Mutating a three-helix minibinder against a bacterial cupin

The target is a cupin from Saprospirales, possibly one domain of a longer protein. The binder is a 64-residue minibinder made of three helices. Structures and outcomes here are all computed, not measured: a structure prediction model scores each interface, and that score is the basis for every call on binding.

Target sequence: MHDTIKPTKAYWIDTETPWEPVAEGLDRQIMGFDDKIMLVKARFKTGAVGQLHKHYHSQVTYVESGEFEMTIGDDVRIIRKGDSYYIPPHEIHGCICRSPGILIDVFSPAREDFLGHEQLNLESWPAK
Starting design: MPDETDEEYDARMRRLARRWLPVWQRQLPPNPTLSEFAKLMGVADDDEEFVRALYRAYVEALSQ

The predicted pose of the binder on its target:
């Protein structure tokens, strides 16, 4: 994990960084990382779904624009521009976009899965 | 939830599935397989137990 994530540059310019499709009405733009931290912009159209999932990465998200129905565990809340939230490791979360916008996700450690599979070769995947 | 019992975990999966039922009904065929559900969830290997539990809760919710 550590030595397999190597950034190629310091500046990540919005207009020069590609948006990659993730799901219907949802794409992502990786905006900086090393093995310890990653910043990602997730862009949603109305009705787009950030599926319920969990991960071991700590996450803080800032709502840059739009309006979202956010689920974190059993807590459901409408969040909008200027709001933020924290996802502890392994906490189940997901969202539904109510009006078009961008979530700025910060992960620690980096989401290696967003960088492709050749950098995620884990010899013994934890059963937990 | 480090202190969560199996029963509490299952109850939480059922609550989540009931809340998300209308969302997933728009995204999945009427009687989805586990494989179709897992593809929608974007499963990492260590999430298999979670995805299976959530799928069972979803199938239960559909039957009601």
């Amino acid at each position: 994990m550590h030595d397999t994530i190597k950034p190629t540059k310091a500046y990540w310019i919005d207009t020069e960084t590609p948006w990659e499709p993730v799901a219907e009405g949802l794409d992502r733009q990786i905006m900086g990382f090393d093995d310890k931290i990653m910043l990602v912009k997730a862009r949603f159209k109305t009705g787009a779904v950030g599926q319920l999932h969990k991960h071991y990465h700590s996450q803080v998200t800032y709502v840059e624009s739009g309006e979202f129905e956010m689920t974190i565990g059993d807590d459901v809340r409408i969040i909008r521009k200027g709001d933020s939230y924290y996802i502890p490791p392994h906490e189940i979360h997901g969202c539904i976009c109510r009006s078009p916008g961008i979530l700025i996700d910060v992960f620690s450690p980096a989401r290696e899965d967003f960088l492709g599979h050749e950098q995620l070769n884990l010899e013994s995947w934890p059963a937990k | 939830m480090p202190d969560e019992t199996d029963e509490e975990y299952d109850a939480r999966m059922r609550r989540l599935a009931r809340r998300w039922l209308p969302v997933w009904q728009r995204q999945l065929p009427p009687n989805p397989t586990l494989s179709e559900f897992a593809k929608l969830m974007g499963v990492a290997d260590d999430d298999e137990e979670f995805v299976r539990a959530l799928y069972r809760a979803y199938v239960e919710a559909l039957s009601q």

The starting design lays helix 1 across target strands and loops. Its W20, V23 and Q27 meet V49, W20 also touches L52, G94 and C95 and hydrogen-bonds to T71, and W24 hydrogen-bonds to Q51. R15 forms a salt bridge with D74. On helix 2, L40 and M41 rest against Q51. On helix 3, F50 covers H53, K54 and I92. Each design below mutates the parent, meaning the best design so far.

1. Design 1 combines W20F and Q27M on helix 1 with F50L on helix 3. It looks like a better binder than the starting design, by prediction, and becomes the parent. W20 gives up its hydrogen bond to T71, but F20 still covers V49, L52 and G94 and now reaches I96. M27 keeps V49 while losing Q27's hydrogen bond to Q51, and L50 holds all of F50's contacts. Perhaps greasy side chains are enough on this largely nonpolar surface, though the three mutations can't be separated.

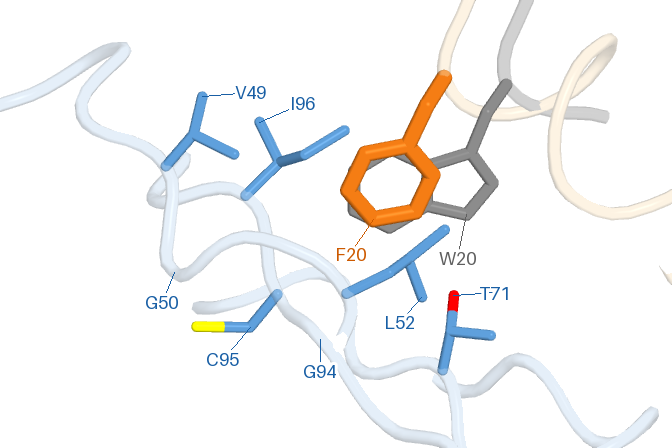
W20F, with target residues V49, G50, L52, T71, G94, C95 and I96. Here and below, any dashes link polar atoms that lie close in one sampled model; some don't hold up in repeat predictions, and the text doesn't count them.

2. Design 2 makes R15Q on helix 1 and E36I and L40I on helix 2. Predicted affinity for the target is reduced, so the parent stays. R15's salt bridge with the target's D74 is gone, and Q15 hardly reaches that residue. I40 also has a weaker hold on Q51 than L40 did, while position 36 touches nothing before or after. Losing a charge pair is a likely contributor, since glutamine is neutral.

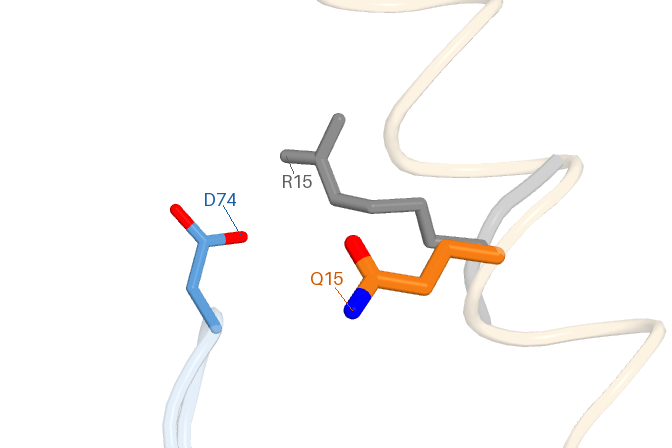
R15Q, with target residue D74.

3. Design 3 brings F20W back to helix 1, with L40P on helix 2 and D45E in the loop that follows. The expected effect on affinity is strongly detrimental, and the parent is kept. W20 recovers C95 but not its old hydrogen bond to T71, and it loses I96. P40 drops L40's contact with Q51, and E45 loses D45's faint touches near the target's C-terminal end. Proline tends to disrupt helices, which may explain part of the damage.

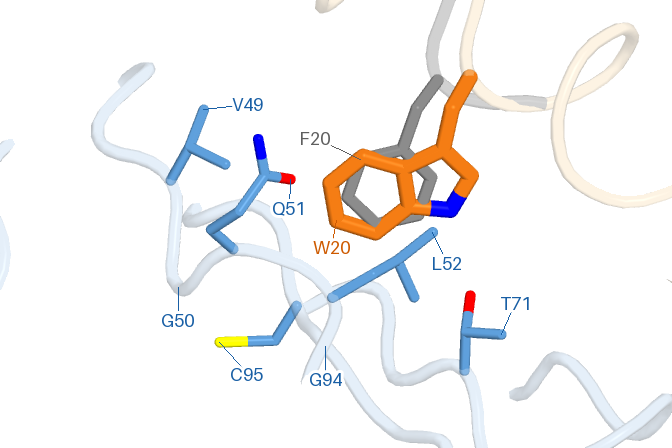
F20W, with target residues V49, G50, Q51, L52, T71, G94 and C95.

4. Design 4 carries M41Q and V43T on helix 2 and V51I on helix 3. It looks like a worse binder than the parent, according to the model, and is dropped. Q41 still meets Q51 but lets go of L52, plausibly because a polar side chain suits leucine less well. T43 makes only glancing contact, as V43 did, and I51 keeps V51's place on W125. Nearby, the binder's D45 gains a salt bridge with R111 but also sits close to the like charge of D113.

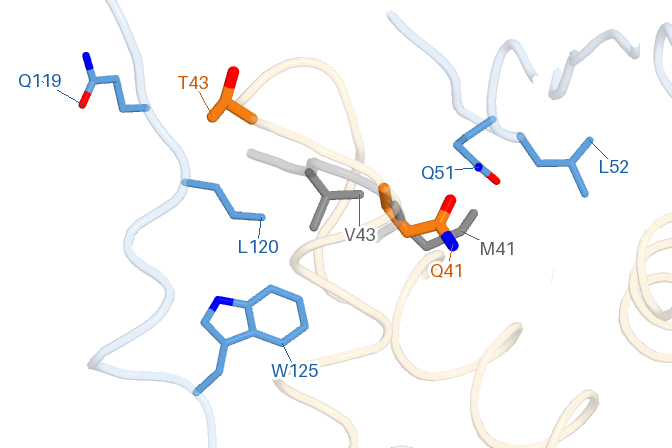
M41Q and V43T, with target residues Q51, L52, Q119, L120 and W125.

5. Design 5 changes two loop residues, D45N and D47E, and one on helix 3, L50S. Predicted affinity is greatly reduced, and the parent remains. L50 had covered H53, K54 and I92; S50 only grazes K54 and I92. E47 does settle on K54 more firmly than D47, and M13 picks up I92, while N45 touches nothing. Serine is probably too small and polar to fill leucine's place.

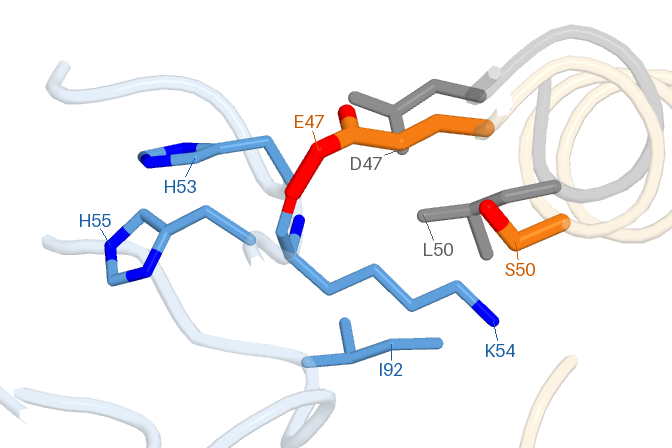
L50S and D47E, with target residues H53, K54, H55 and I92.

6. Design 6 pairs V23W on helix 1 with S35Q on helix 2. No net effect on affinity is expected, and the parent is not replaced. W23 rests on the same two target residues as V23, V49 and I96, so the extra bulk brings no new partner. Q35 brushes L122 and W125, where S35 touched nothing, but L16 loses its contact with I92.

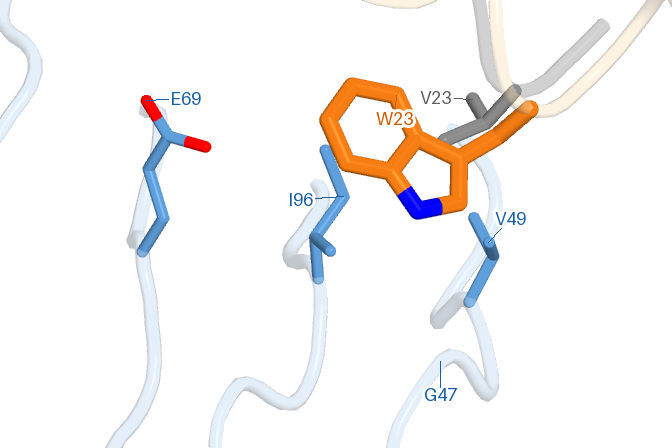
V23W, with target residues G47, V49, E69 and I96.

7. Design 7 makes G42L and A44Q, both on helix 2. It looks like neither a better nor a worse binder than the parent in the model's view, so nothing is carried forward. G42 and A44 each brush L120. L42 touches nothing, while Q44 turns to faint contacts with V22, H53 and R111. The binder's D47 gains a salt bridge with K54, yet the predicted outcome doesn't move, and the contacts don't say why.

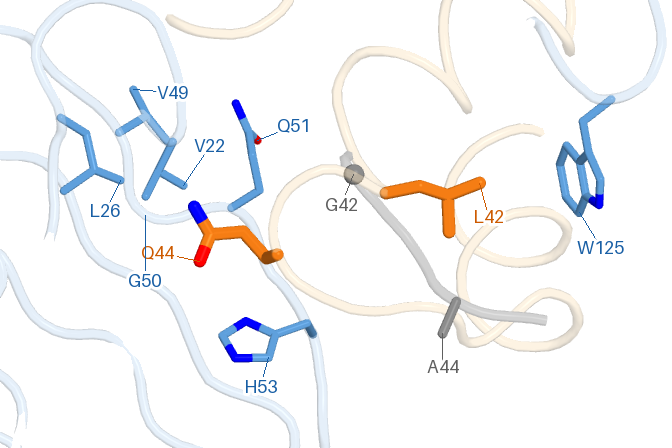
A44Q and G42L, old binder laid onto the new pose, with target residues V22, L26, V49, G50, Q51, H53 and W125.

8. Design 8 joins V23F on helix 1 to M41Y on helix 2. Predicted affinity for the target is sharply reduced, and the parent holds. On paper the contacts look richer: F23 keeps V49 and I96, and Y41 adds H53 and a hydrogen bond to the backbone of L52. Against that, L16 loses I92 and R19 loses T71. These losses seem too modest to explain so large a drop.

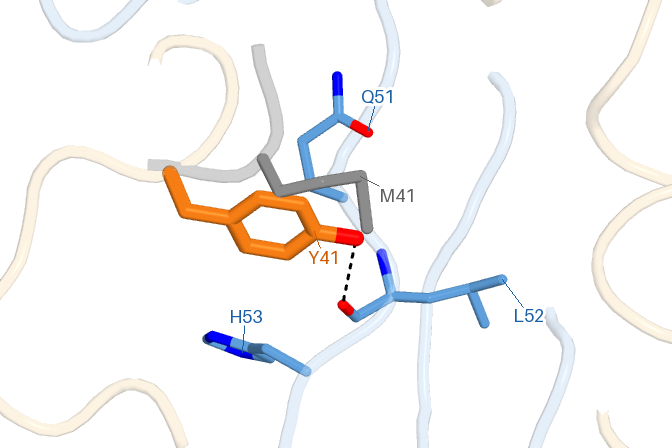
M41Y, with target residues Q51, L52 and H53.

9. Design 9 puts F20H on helix 1, L34F on helix 2 and D45T in the loop. The expected effect on affinity is detrimental, and the parent stays in place. The whole pose shifts. H20 keeps only L52 of F20's four contacts, perhaps because histidine is more polar than phenylalanine. F34 touches nothing, like L34. T45 now sits on H53, and A44 gains Q51 and H53, so part of the interface is busier even as the center empties.

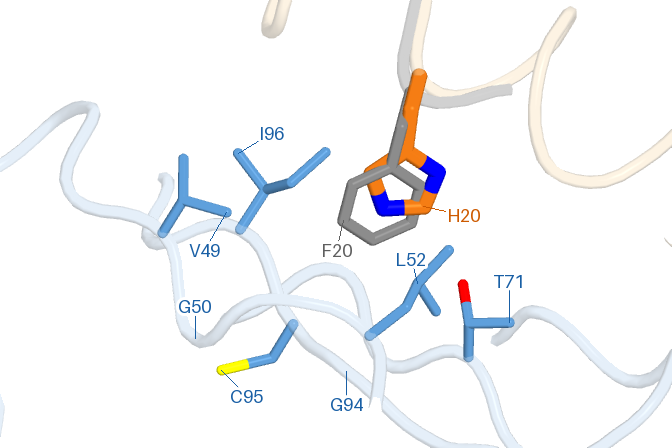
F20H, with target residues V49, G50, L52, T71, G94, C95 and I96.

10. Design 10 makes R19F on helix 1 and A38V and M41S on helix 2. It looks like a much worse binder than the parent, by the model's estimate, and is set aside. In the parent, R19 lies on T71 and V76, A38 on W125, and M41 on Q51 and L52. The model can't place this variant on the target with confidence, so its new contacts can't be read and no single mutation can be blamed.

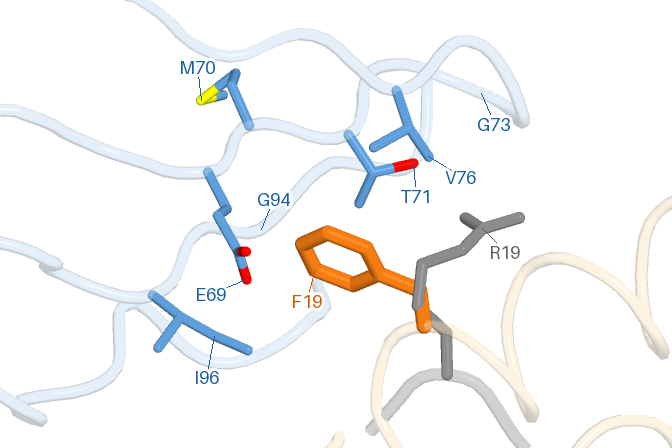
R19F, with target residues E69, M70, T71, G73, V76, G94 and I96.

11. Design 11 makes V43T at the end of helix 2 and D45T in the loop just after. Predicted affinity is improved, and this design becomes the new parent. V43 and D45 only brushed the target's C-terminal end; T43 now rests on A23 and T45 on H53. Between them, unchanged A44 gains Q51 and H53. R19 gives up T71 and L50 gives up K54. Swapping a charged aspartate for a small neutral threonine may ease this closer approach, but the pair is untested singly against this parent.

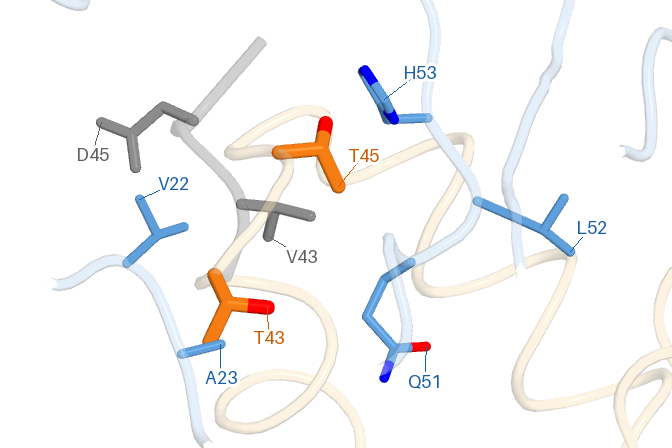
V43T and D45T, old binder laid onto the new pose, with target residues V22, A23, Q51, L52 and H53.

12. Design 12 combines V23A on helix 1 with M41Q and A44F on helix 2. The expected effect on affinity is detrimental, and the parent is retained. F44 reaches widely, adding V22, A23, L26 and G50 to Q51 and H53, but T43 loses A23. A23 of the binder is left with I96 alone, having lost V49, which fits its smaller size. Q41 gains a hydrogen bond to Q51 and loses L52.

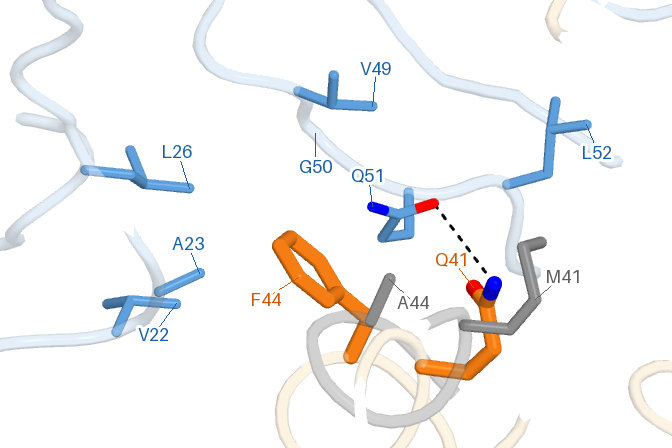
A44F and M41Q, with target residues V22, A23, L26, V49, G50, Q51 and L52.

13. Design 13 keeps to helix 2, with M41E and A44F. It looks like a far worse binder than the parent, the model predicts. F44 again spreads over A23, L26, G50, Q51 and H53, and T43 again loses A23. E41 barely meets Q51 and L52, where M41 had rested firmly. A charged side chain is a poor match for leucine, which may be part of the cost. The parent goes on unchanged.

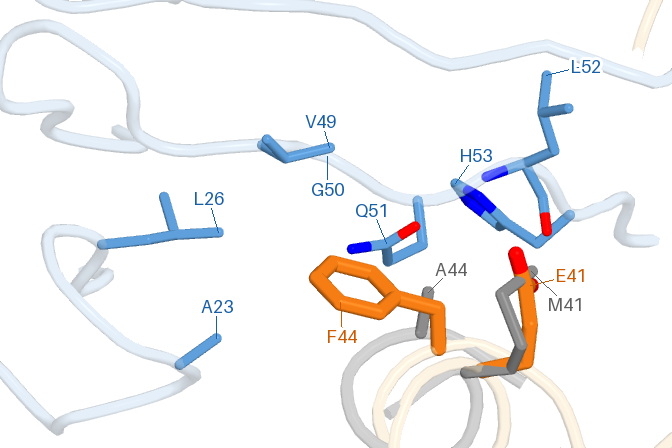
A44F and M41E, with target residues A23, L26, V49, G50, Q51, L52 and H53.

14. Design 14 changes two helix 1 residues, L16H and W24I. Predicted affinity is greatly reduced, so the parent survives. H16 keeps L52 and I92 and even adds G73. W24 had hydrogen-bonded to Q51 and rested on L52; I24 only grazes Q51. Isoleucine can't make a side-chain hydrogen bond, so the loss at position 24 is a reasonable suspect.

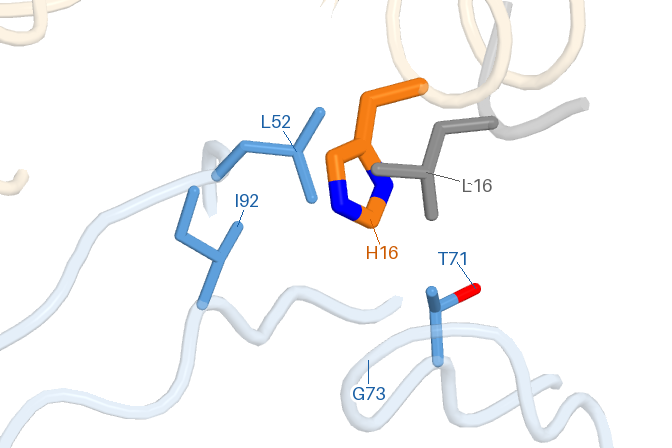
L16H, with target residues L52, T71, G73 and I92.

15. Design 15 makes R26V on helix 1 and L40F and M41L on helix 2. The expected effect on affinity is strongly detrimental, and the parent is unchanged. V26 loses R26's light touches on G47 and V49. F40 stays on Q51, as L40 did, while L41 keeps Q51 but loses L52. Those are small changes for such a large predicted drop, and the contacts leave most of it unexplained.

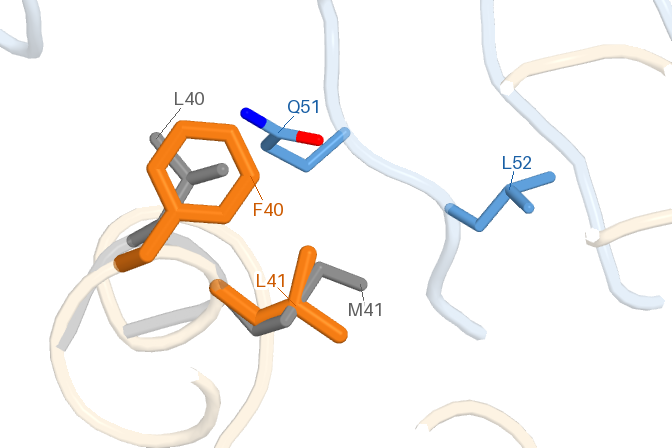
M41L and L40F, with target residues Q51 and L52.

16. Design 16 trims L16V on helix 1 and swaps L54M on helix 3. It looks like a much worse binder than the parent, as modelled, and isn't kept. V16 still meets L52 and I92, and M54 still meets L52. F20 even gains C95, though L50 loses I92. Valine is smaller than leucine and may fill the space less fully, but the contact list alone doesn't account for the size of the fall.

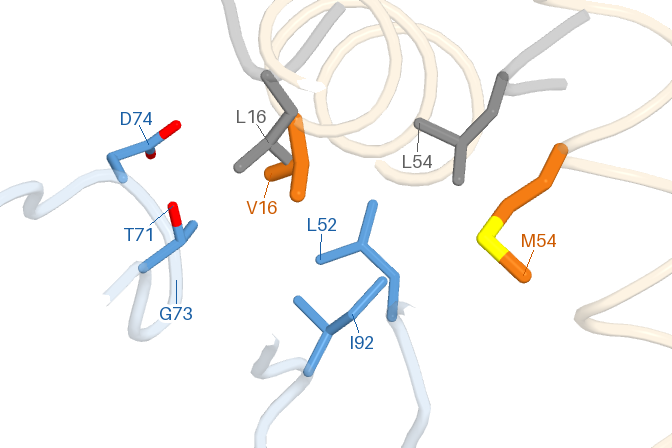
L16V and L54M, with target residues L52, T71, G73, D74 and I92.

17. Design 17 makes three helix 1 mutations, R15Q, L16M and R19K. Predicted affinity for the target is reduced, and the parent carries on. Q15 again loses the salt bridge with D74. R19 had hydrogen-bonded to D74's backbone and rested on D74 and V76; K19 keeps only V76. M16 holds L52 and I92 and adds G73. The weakened grip on acidic D74 is the likeliest reason.

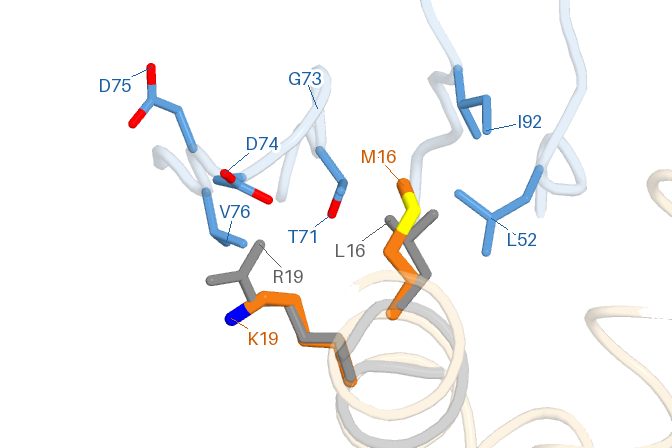
R19K and L16M, with target residues L52, T71, G73, D74, D75, V76 and I92.

18. Design 18 makes D6P on helix 1 and M41E on helix 2. The expected effect on affinity is detrimental, and the parent stands. Position 6 touches nothing before or after. E41 is again reduced to faint contact with Q51 and L52, and F20 loses I96. Glutamate's charge beside L52 is a plausible cause, though D6P could also act through the binder's own fold.

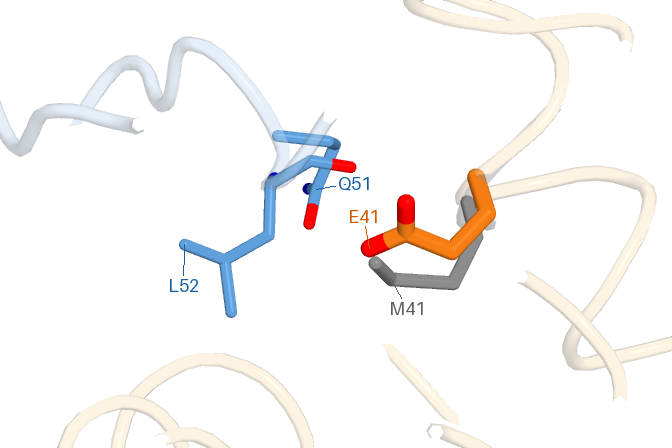
M41E, with target residues Q51 and L52.

19. Design 19 makes W24L on helix 1 and T45N and D47Q in the loop. It looks like a far worse binder than the parent, on the model's scoring, and is not carried forward. In the parent, W24 hydrogen-bonds to Q51 and rests on L52, T45 sits on H53, and D47 brushes K54. The model finds no trustworthy placement for this variant, so what replaces those contacts is unknown.

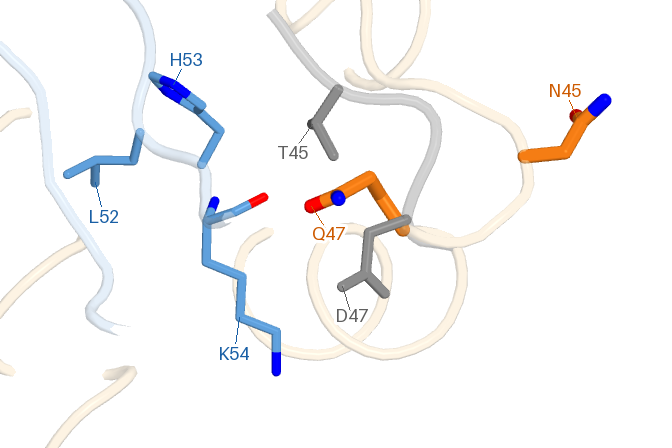
T45N and D47Q, variant laid onto the earlier design's pose, with target residues L52, H53 and K54.

The overall best is therefore Design 11, which carries W20F, Q27M, V43T, D45T and F50L and is predicted to bind far better than the starting design.

Final design: MPDETDEEYDARMRRLARRFLPVWQRMLPPNPTLSEFAKLMGTATDDEELVRALYRAYVEALSQ

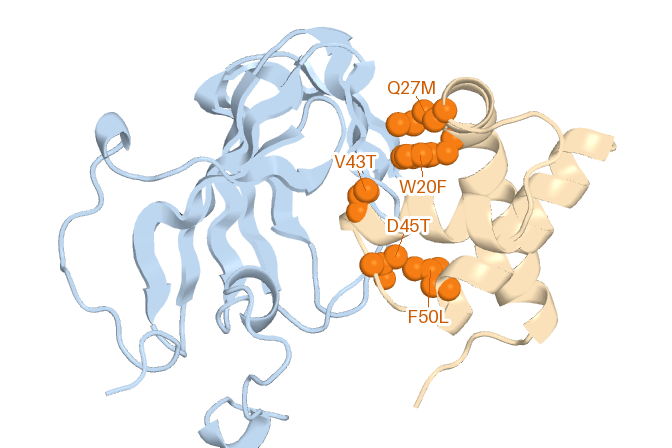
The whole final complex, target pale blue and binder pale orange, with the side chains that differ from the start as orange spheres.

What does this target want from a binder? The predictions favor a greasy helix 1 with a basic edge. Position 20 does best with phenylalanine over V49, L52, G94 and I96; the designs with tryptophan or histidine there score lower, though other mutations came along. Leucine at 16 is the safest choice beside L52 and I92, since designs with histidine, valine or methionine all fall. Position 23 tolerates tryptophan in one design, but those with phenylalanine or alanine do worse in company. Tryptophan at 24 pairs a hydrogen bond to Q51 with contact on L52, and both designs that replace it drop far.

Arginine at 15 and 19 suits D74, and the designs that remove either charge or swap 19 to lysine are predicted to be weaker. On helix 2, leucine at 40 and methionine at 41 are best left alone: every design that changes them scores lower, although none tests either alone. Small residues at 43 to 45 let the binder sit close to A23, Q51 and H53, and phenylalanine at 44 gains contacts without a predicted benefit. Leucine at 50 covers H53 and I92, where serine falls short.

What to avoid, then, is polar or charged side chains facing L52, lost charge pairs at D74, and trust in contact counts alone, because several designs with rich contacts are still predicted to bind worse.